Q: The target is a bacterial response regulatory domain-containing protein, with this sequence: METSPKSILIIDDEEAIVLLLTTIFGLYGYTSHSCTQPLHAFRMAEELKPDLIILDIAMPEKDGYEICVELKASPSTRNIPIIMLTALALNQDRRKGLEAGADGFVFKPFDPQVVMAEIGRLLS

The starting nanobody, numbered sequentially along its chain, is: EVQLVESGGGLVQAGGSLRLSCVASGIIVGKRLLAWYRQPPGNERDWVATIFGEIIMYADSVKGRFTVSRDNAKNTLYLQMNSLEPEDTATYYCWDLKGDIWGQGTLVTVSS

Here is the predicted structure of the unmutated complex.
């Protein structure tokens, strides 16, 4: 019997997106943690060991593809499902994310119901 | 009990404008994540916009043409729709995420 809420790490440098996602996830009963500094993302994932990661692609200094590759290469984090948040409409970006090991995708700007459906699919 | 009631739909010519209202009871509009969705005839419901606090997010298809706002004194959410196109024809719904409550919808028809 599951008694603890699942935890989600949000990696996105846009604080408004983080606040919106944290609010949505909290209303669905998830615990959220956030990382707005992409250079710290790998370390936070290792320390927190979240049940799922939301990962923005387009960030300064270190993009989401690089972070996804690092997470999937490490034994401590490779089994954590990763949903990438992508700006609209590049099939090339989706292919690159899948090659980096992403488990799912959500387009920005996002429909809250689509985000929750993807999380449910990956955490089921 | 949470209730959401949409109004303001109607027939408008392409290029025209309409403002939809969603009057809420049982919740405080300014403290909820609310959204507008639309269902074109014979199609699935599409997301239009989300508002939570000062954060507003729009679907790309309506960005620049539609504006979400609220009036906390009237506990009402608005959708201002400008530069309407025939593809905007749909029944429009407001949605309260926490309660998973939908309004009854208001029909917008945009004629060419």
């Amino acid at each position: 019997m599951e008694t603890s809420p699942k935890s989600i790490l949000i990696i996105d440098d846009e604080e408004a997106i983080v606040l919106l996602l944290t609010t949505i996830f909290g209303l669905y009963g998830y615990t959220s943690h956030s990382c707005t500094q992409p250079l710290h993302a790998f370390r936070m994932a290792e320390e927190l060991k979240p049940d799922l990661i939301i990962l923005d692609i387009a960030m300064p200094e270190k993009d989401g593809y690089e972070i996804c590759v690092e997470l999937k290469a490490s034994p401590s984090t490779r089994n954590i499902p990763i949903i990438m948040l992508t700006a609209l409409a590049l099939n090339q970006d989706r292919r690159k994310g899948l090659e980096a090991g992403a488990d799912g995708f959500v387009f920005k700007p996002f429909d809250p119901q689509v985000v929750m459906a993807e999380i449910g699919r990956l955490l089921s | 009990e949470v209730q959401l009631v949409e109004s303001g739909g109607g027939l408008v010519q392409a290029g025209g404008s309409l403002r939809l209202s969603c009057v809420a009871s049982g919740i405080i509009v300014g403290k909820r994540l609310l959204a507008w969705y639309r269902q074109p005839p014979g199609n699935e419901r599409d997301w239009v916009a989300t508002i939570f606090g000062e954060i507003i997010m729009y679907a790309d298809s309506v960005k620049g043409r539609f504006t979400v706002s609220r009036d906390n004194a009237k506990n009402t959410l608005y959708l201002q729709m400008n530069s309407l196109e025939p593809e905007d024809t749909a029944t429009y719904y407001c949605w309260d995420l926490k309660g998973d409550i939908w309004g009854q919808g208001t029909l917008v028809t945009v004629s060419s």

A: Every structure and outcome discussed here is a computational prediction rather than a measurement.

Q: What does I55W, in the nanobody's CDR2, do?

A: The mutant ranks far lower than the starting design. I55 rests against the target's helical residues A16, L19 and L20, whereas with tryptophan no reliable binding pose emerges. The large ring may not fit this hydrophobic patch.

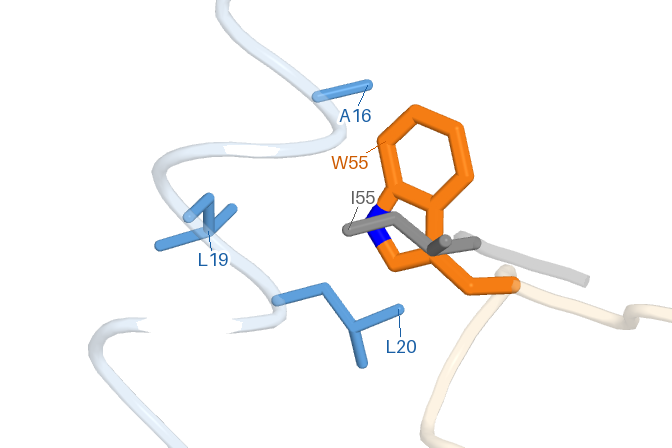
I55W near A16, L19 and L20, with the old side chain gray, the new one orange and target residues blue. Each close-up shows one of several predicted models, with close polar atoms joined by dashes; the description keeps to bonds found in a majority of the models.

Q: What about I55D with L97I in CDR3?

A: The pair is predicted to destabilize the complex greatly. L97 normally meets the target's I24, L27 and Y28, but this mutant's placement is uncertain. Aspartate brings charge to a nonpolar patch and isoleucine branches closer to the backbone, so either could be responsible.

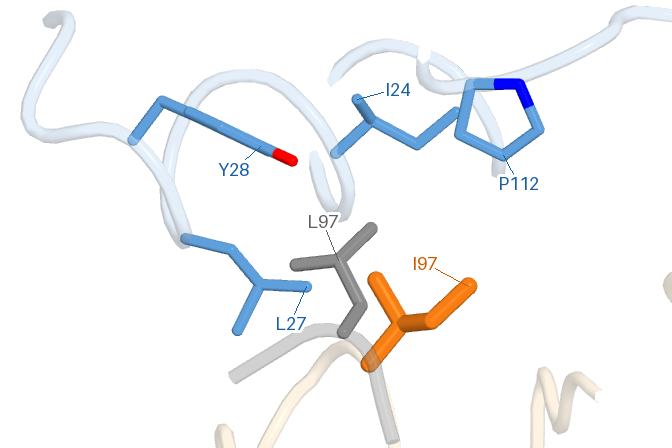
L97I beside the target's I24, L27, Y28 and P112.

Q: And I55R with K98R?

A: This ranks far lower too, so the starting design stays. K98 lies against the target's L27 in CDR3, and the mutant has no dependable pose. Arginine preserves the charge at 98 but introduces one at 55, making I55R the likelier, though unproven, culprit.

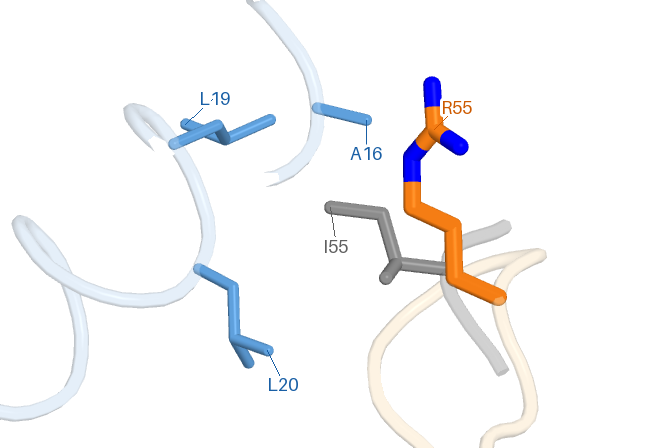
I55R beside the target's A16, L19 and L20.

Q: How do L33V in CDR1 and F52L in CDR2 fare?

A: Together they rank higher, giving the best design so far. Position 33 shifts from the target's I24 to L27, while L52 keeps phenylalanine's contact with T23 and adds L20. Smaller hydrophobic side chains may fit this helix more snugly, though their contributions cannot be separated.

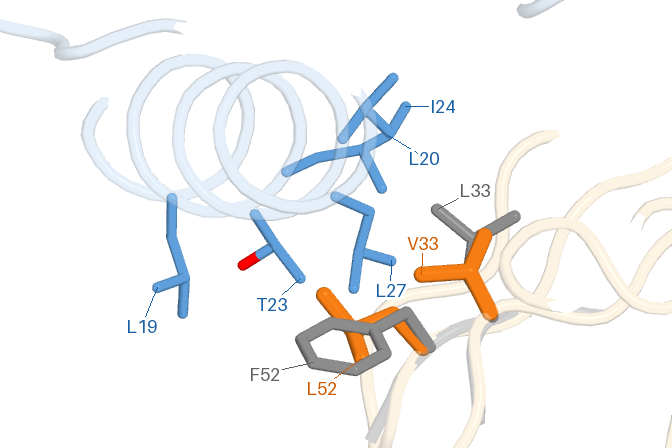
F52L and L33V along the target's L19, L20, T23, I24 and L27.

Q: What happens on adding Y58W in CDR2 and K98G?

A: The pair is predicted to stabilize the complex, and both substitutions are kept. Either ring at 58 only grazes the target's P109, and glycine gives up most of lysine's contact with L27. The binder's L97 gains the target's P112 as T50 loses it. Glycine may let CDR3 settle differently, but the contacts do not clearly explain the gain.

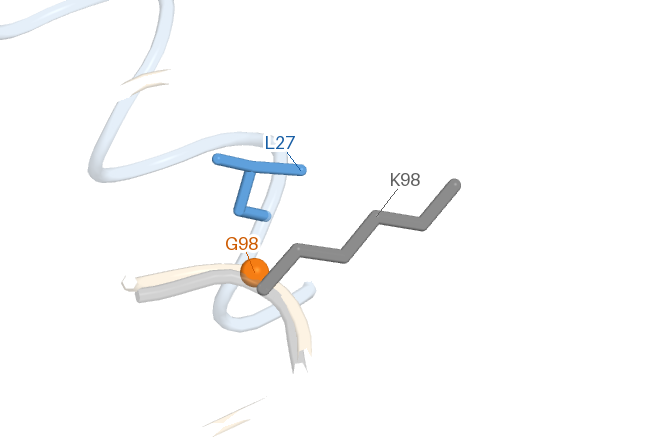
K98G next to the target's L27.

Q: What comes of V33T with I55V?

A: The mutant ranks far below the best design so far, with no trustworthy pose. In that design, V33 touches the target's I24 and L27, and I55 touches A16 and L19. Threonine adds polarity and valine shortens the reach, and either might weaken the hydrophobic fit.

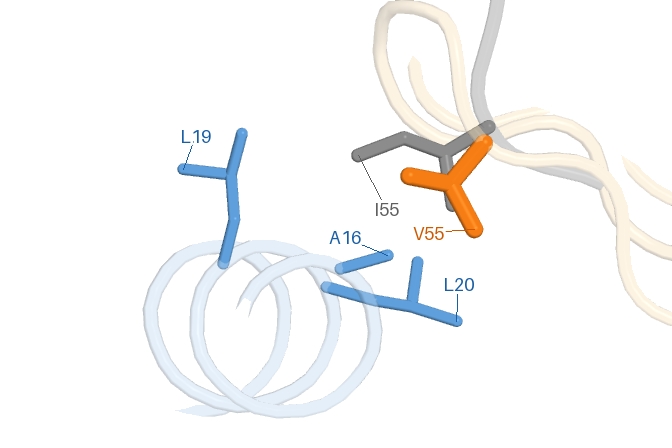
I55V overlaid on the earlier design's pose, near the target's A16, L19 and L20.

Q: And V33D alone?

A: It is predicted to destabilize the complex severely. Valine's fit against the target's I24 and L27 gives way to an uncertain pose, probably because burying a carboxylate among nonpolar side chains is costly.

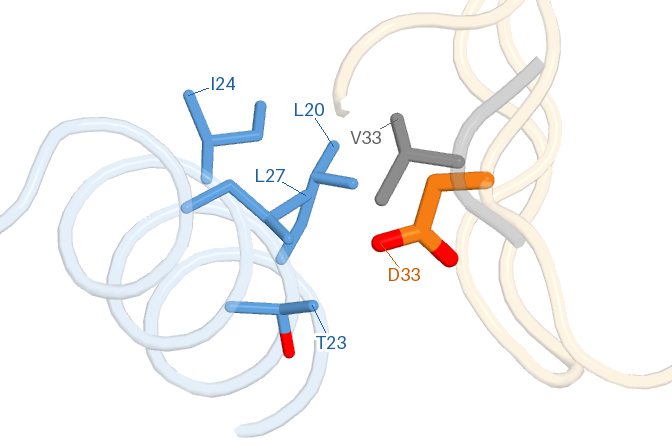
V33D overlaid on the earlier design's pose, near the target's L20, T23, I24 and L27.

Q: What about A59S in CDR2 with W95P in CDR3?

A: The ranking falls steeply. A59 only brushes the target's P109 and W95 lies against Q113; neither replacement holds a consistent contact. The binder's T50 regains P112, but L97 loses the target's I24, L27 and Y28. That suggests proline distorts CDR3, although serine's part is unknown.

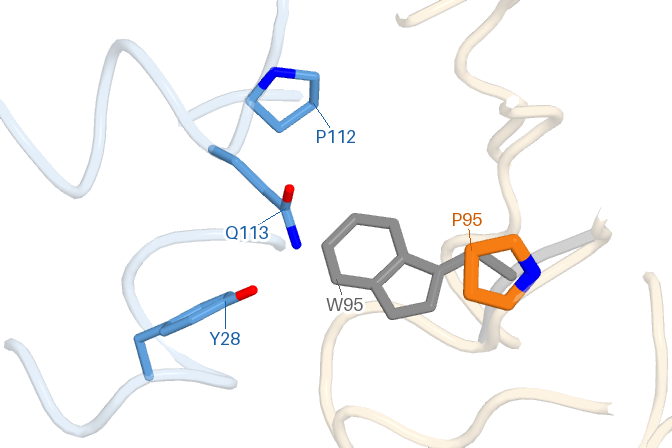
W95P near the target's Y28, P112 and Q113.

Q: How does reversing position 58, W58Y, work with G98L?

A: This mutant ranks much lower. Position 58 still just skims the target's P109, while L98 makes fuller contact with L27 than glycine does and the binder's L97 loses it. The binder's T50 and W102 pick up P112 and Q113, respectively. Leucine may displace its neighbor, but the reversal could also matter.

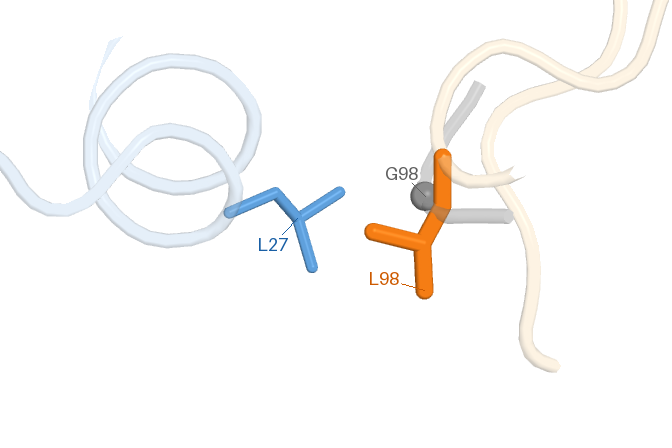
G98L beside the target's L27.

Q: What do M57F in CDR2 and W95T do?

A: A large destabilization is predicted, and the binder's position becomes unclear. M57 normally lies on the target's loop residues P109 and F110, and W95 on Q113. A rigid ring may fit worse than flexible methionine, or threonine may leave a gap where tryptophan sits.

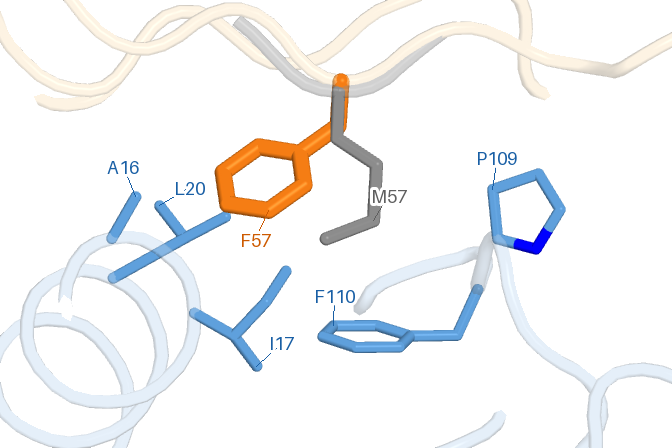
M57F overlaid on the earlier design's pose, near the target's A16, I17, L20, P109 and F110.

Q: And L52M?

A: It ranks far lower. Leucine nestles against the target's L20 and T23, while methionine yields no convincing pose. Since both leucine and phenylalanine are accommodated, shape or rigidity seems to matter beyond hydrophobicity.

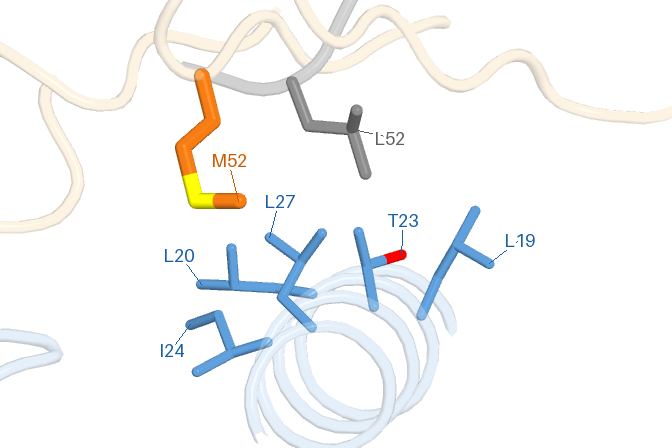
L52M beside the target's L19, L20, T23, I24 and L27.

Q: What is the effect of L97Y?

A: The mutant ranks higher and becomes the best design so far. Tyrosine keeps leucine's contacts with the target's I24, Y28 and P112, and trades L27 for Q113. The binder's Y37 gains a hydrogen bond to Q113, and its T50 and M57 reach P112, while V33 loses L27 and M57 loses P109. The ring plausibly spans the two target helices better, with its polar tip suiting the glutamine nearby.

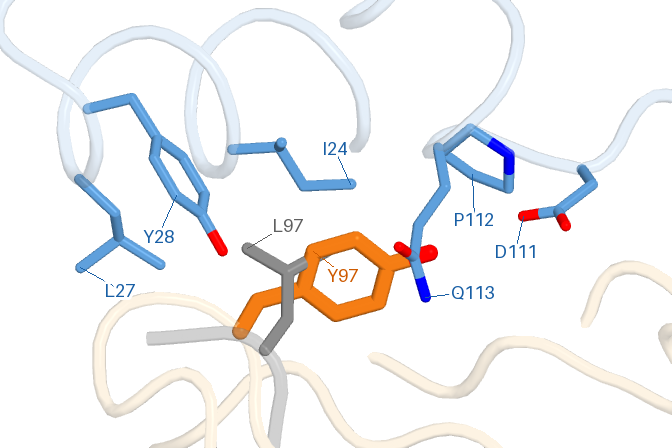
L97Y among the target's I24, L27, Y28, D111, P112 and Q113.

Q: How about L52T with M57I?

A: They rank lower than the Y97 design. Of leucine's target partners L19, L20 and T23, threonine retains only L20. Isoleucine keeps methionine's L20 and P112 but misses F110. The binder's T50 also loses L20, though V33 regains L27. Both shorter side chains probably cover less hydrophobic surface.

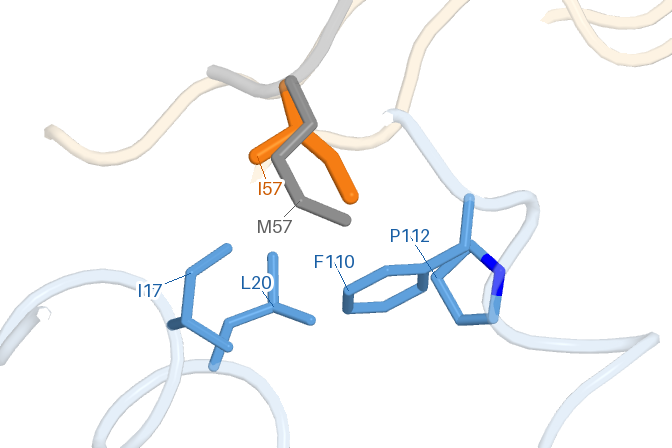
M57I near the target's I17, L20, F110 and P112.

Q: And L52S with Y97N?

A: These are predicted to destabilize the complex strongly, leaving no credible pose. Small polar residues probably cannot replace leucine against the target's L19, L20 and T23, or tyrosine between I24, Y28, P112 and Q113. Either loss might suffice.

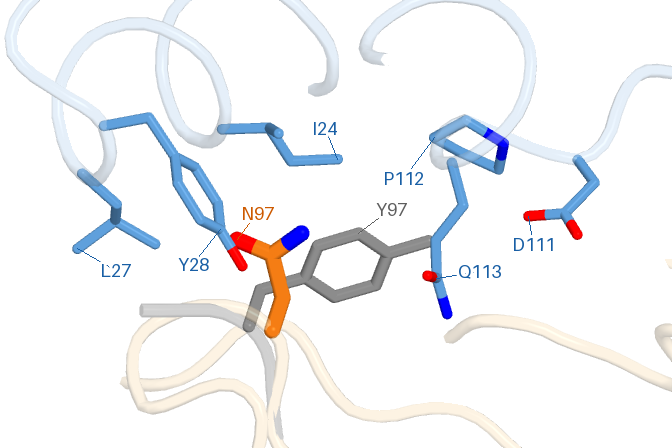
Y97N overlaid on the earlier design's pose, near the target's I24, L27, Y28, D111, P112 and Q113.

Q: What happens with Y97R and G98I?

A: The mutant ranks far lower, and its pose is unresolved. In the best design so far, Y97 has largely nonpolar surroundings and the G98 backbone hydrogen-bonds to the target's Y28. Arginine may bury a charge, while isoleucine may hinder that backbone arrangement.

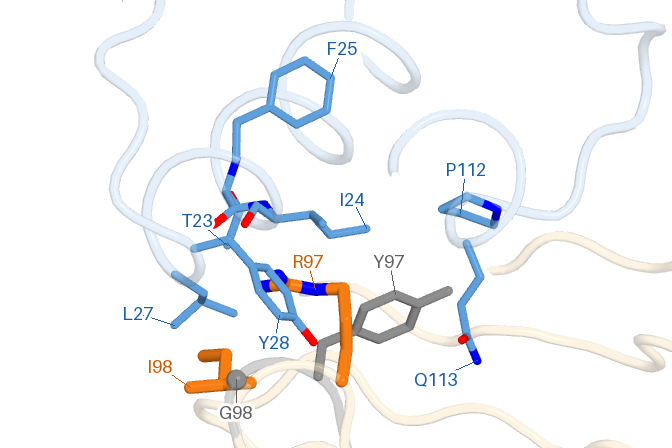
Y97R and G98I overlaid on the earlier design's pose, near the target's T23, I24, F25, L27, Y28, P112 and Q113.

Q: What about M57W with G98M?

A: The prediction is a much less stable complex. W57 keeps the target's L20 and F110 and adds I17 and P109, but loses P112. M98 touches L27 in place of glycine's hydrogen bond to Y28. Elsewhere, the binder's V33 swaps T23 for L27, T50 loses L20, and I55 loses A16. The added bulk may push neighboring residues out of place.

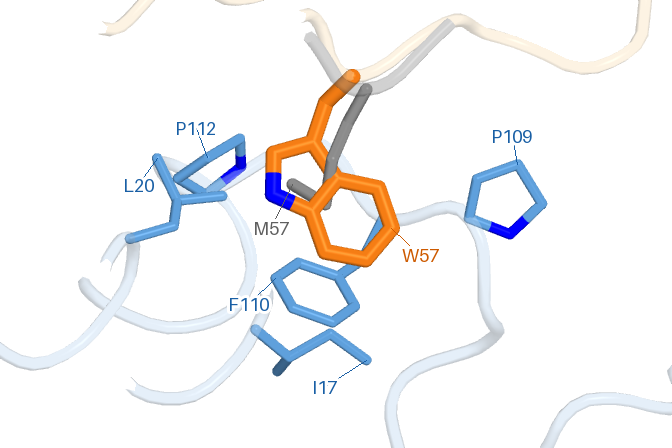
M57W among the target's I17, L20, P109, F110 and P112.

Q: And L52G with D100A in CDR3?

A: This pair ranks far lower. G52 loses the target's L19 and T23 and scarcely reaches L20, which the binder's V33 and I55 gain and T50 loses. A100 lacks aspartate's contact and hydrogen bond with the target's Y28, and the G98 bond to Y28 disappears too. Both the hydrophobic gap and the missing bonds probably contribute.

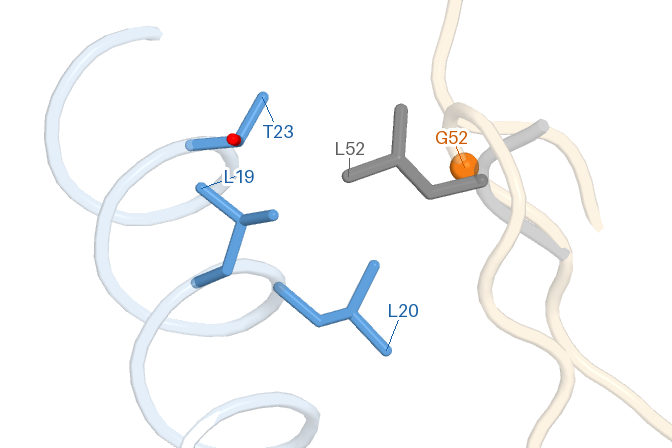
L52G beside the target's L19, L20 and T23.

Q: Which design is best overall?

A: The one carrying L33V, F52L, Y58W, L97Y and K98G. It ranks far higher than the start and has a confidently predicted interface. Its sequence is: EVQLVESGGGLVQAGGSLRLSCVASGIIVGKRVLAWYRQPPGNERDWVATILGEIIMWADSVKGRFTVSRDNAKNTLYLQMNSLEPEDTATYYCWDYGGDIWGQGTLVTVSS

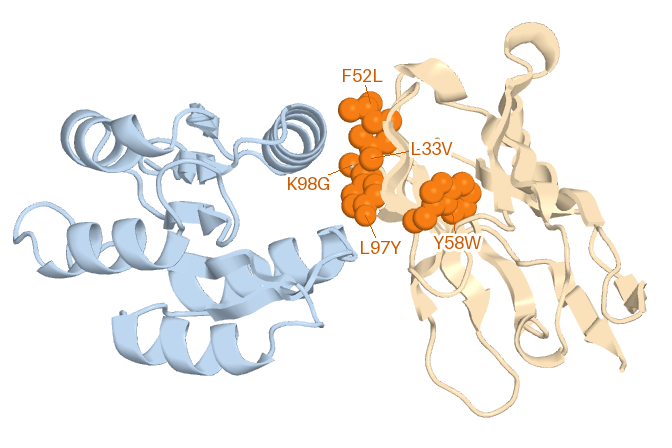
The final complex, with the target pale blue, the binder pale orange and side chains that differ from the start as orange spheres.

Q: What does this target want from a binder?

A: The predictions favor well-fitted hydrophobic side chains along the target's helix from A16 to I24: valine at binder position 33, leucine at 52 and isoleucine at 55, with methionine at 57 bridging L20, F110 and P112. In CDR3 they favor tyrosine at 97, spanning the target's I24, Y28, P112 and Q113, with G98 and D100 hydrogen-bonding to Y28 and W95 against Q113.

The binder's framework also carries the modelled interface, although no mutant tests it: W47 covers the target's P109 to P112, and Y37 hydrogen-bonds to D111 and Q113.

Single substitutions argue against charge at binder position 33, methionine at 52 and tryptophan at 55. Paired ones suggest, less firmly, avoiding charge at 55 or 97, small residues at 52, rings at 57, the loss of W95, and bulk at 98.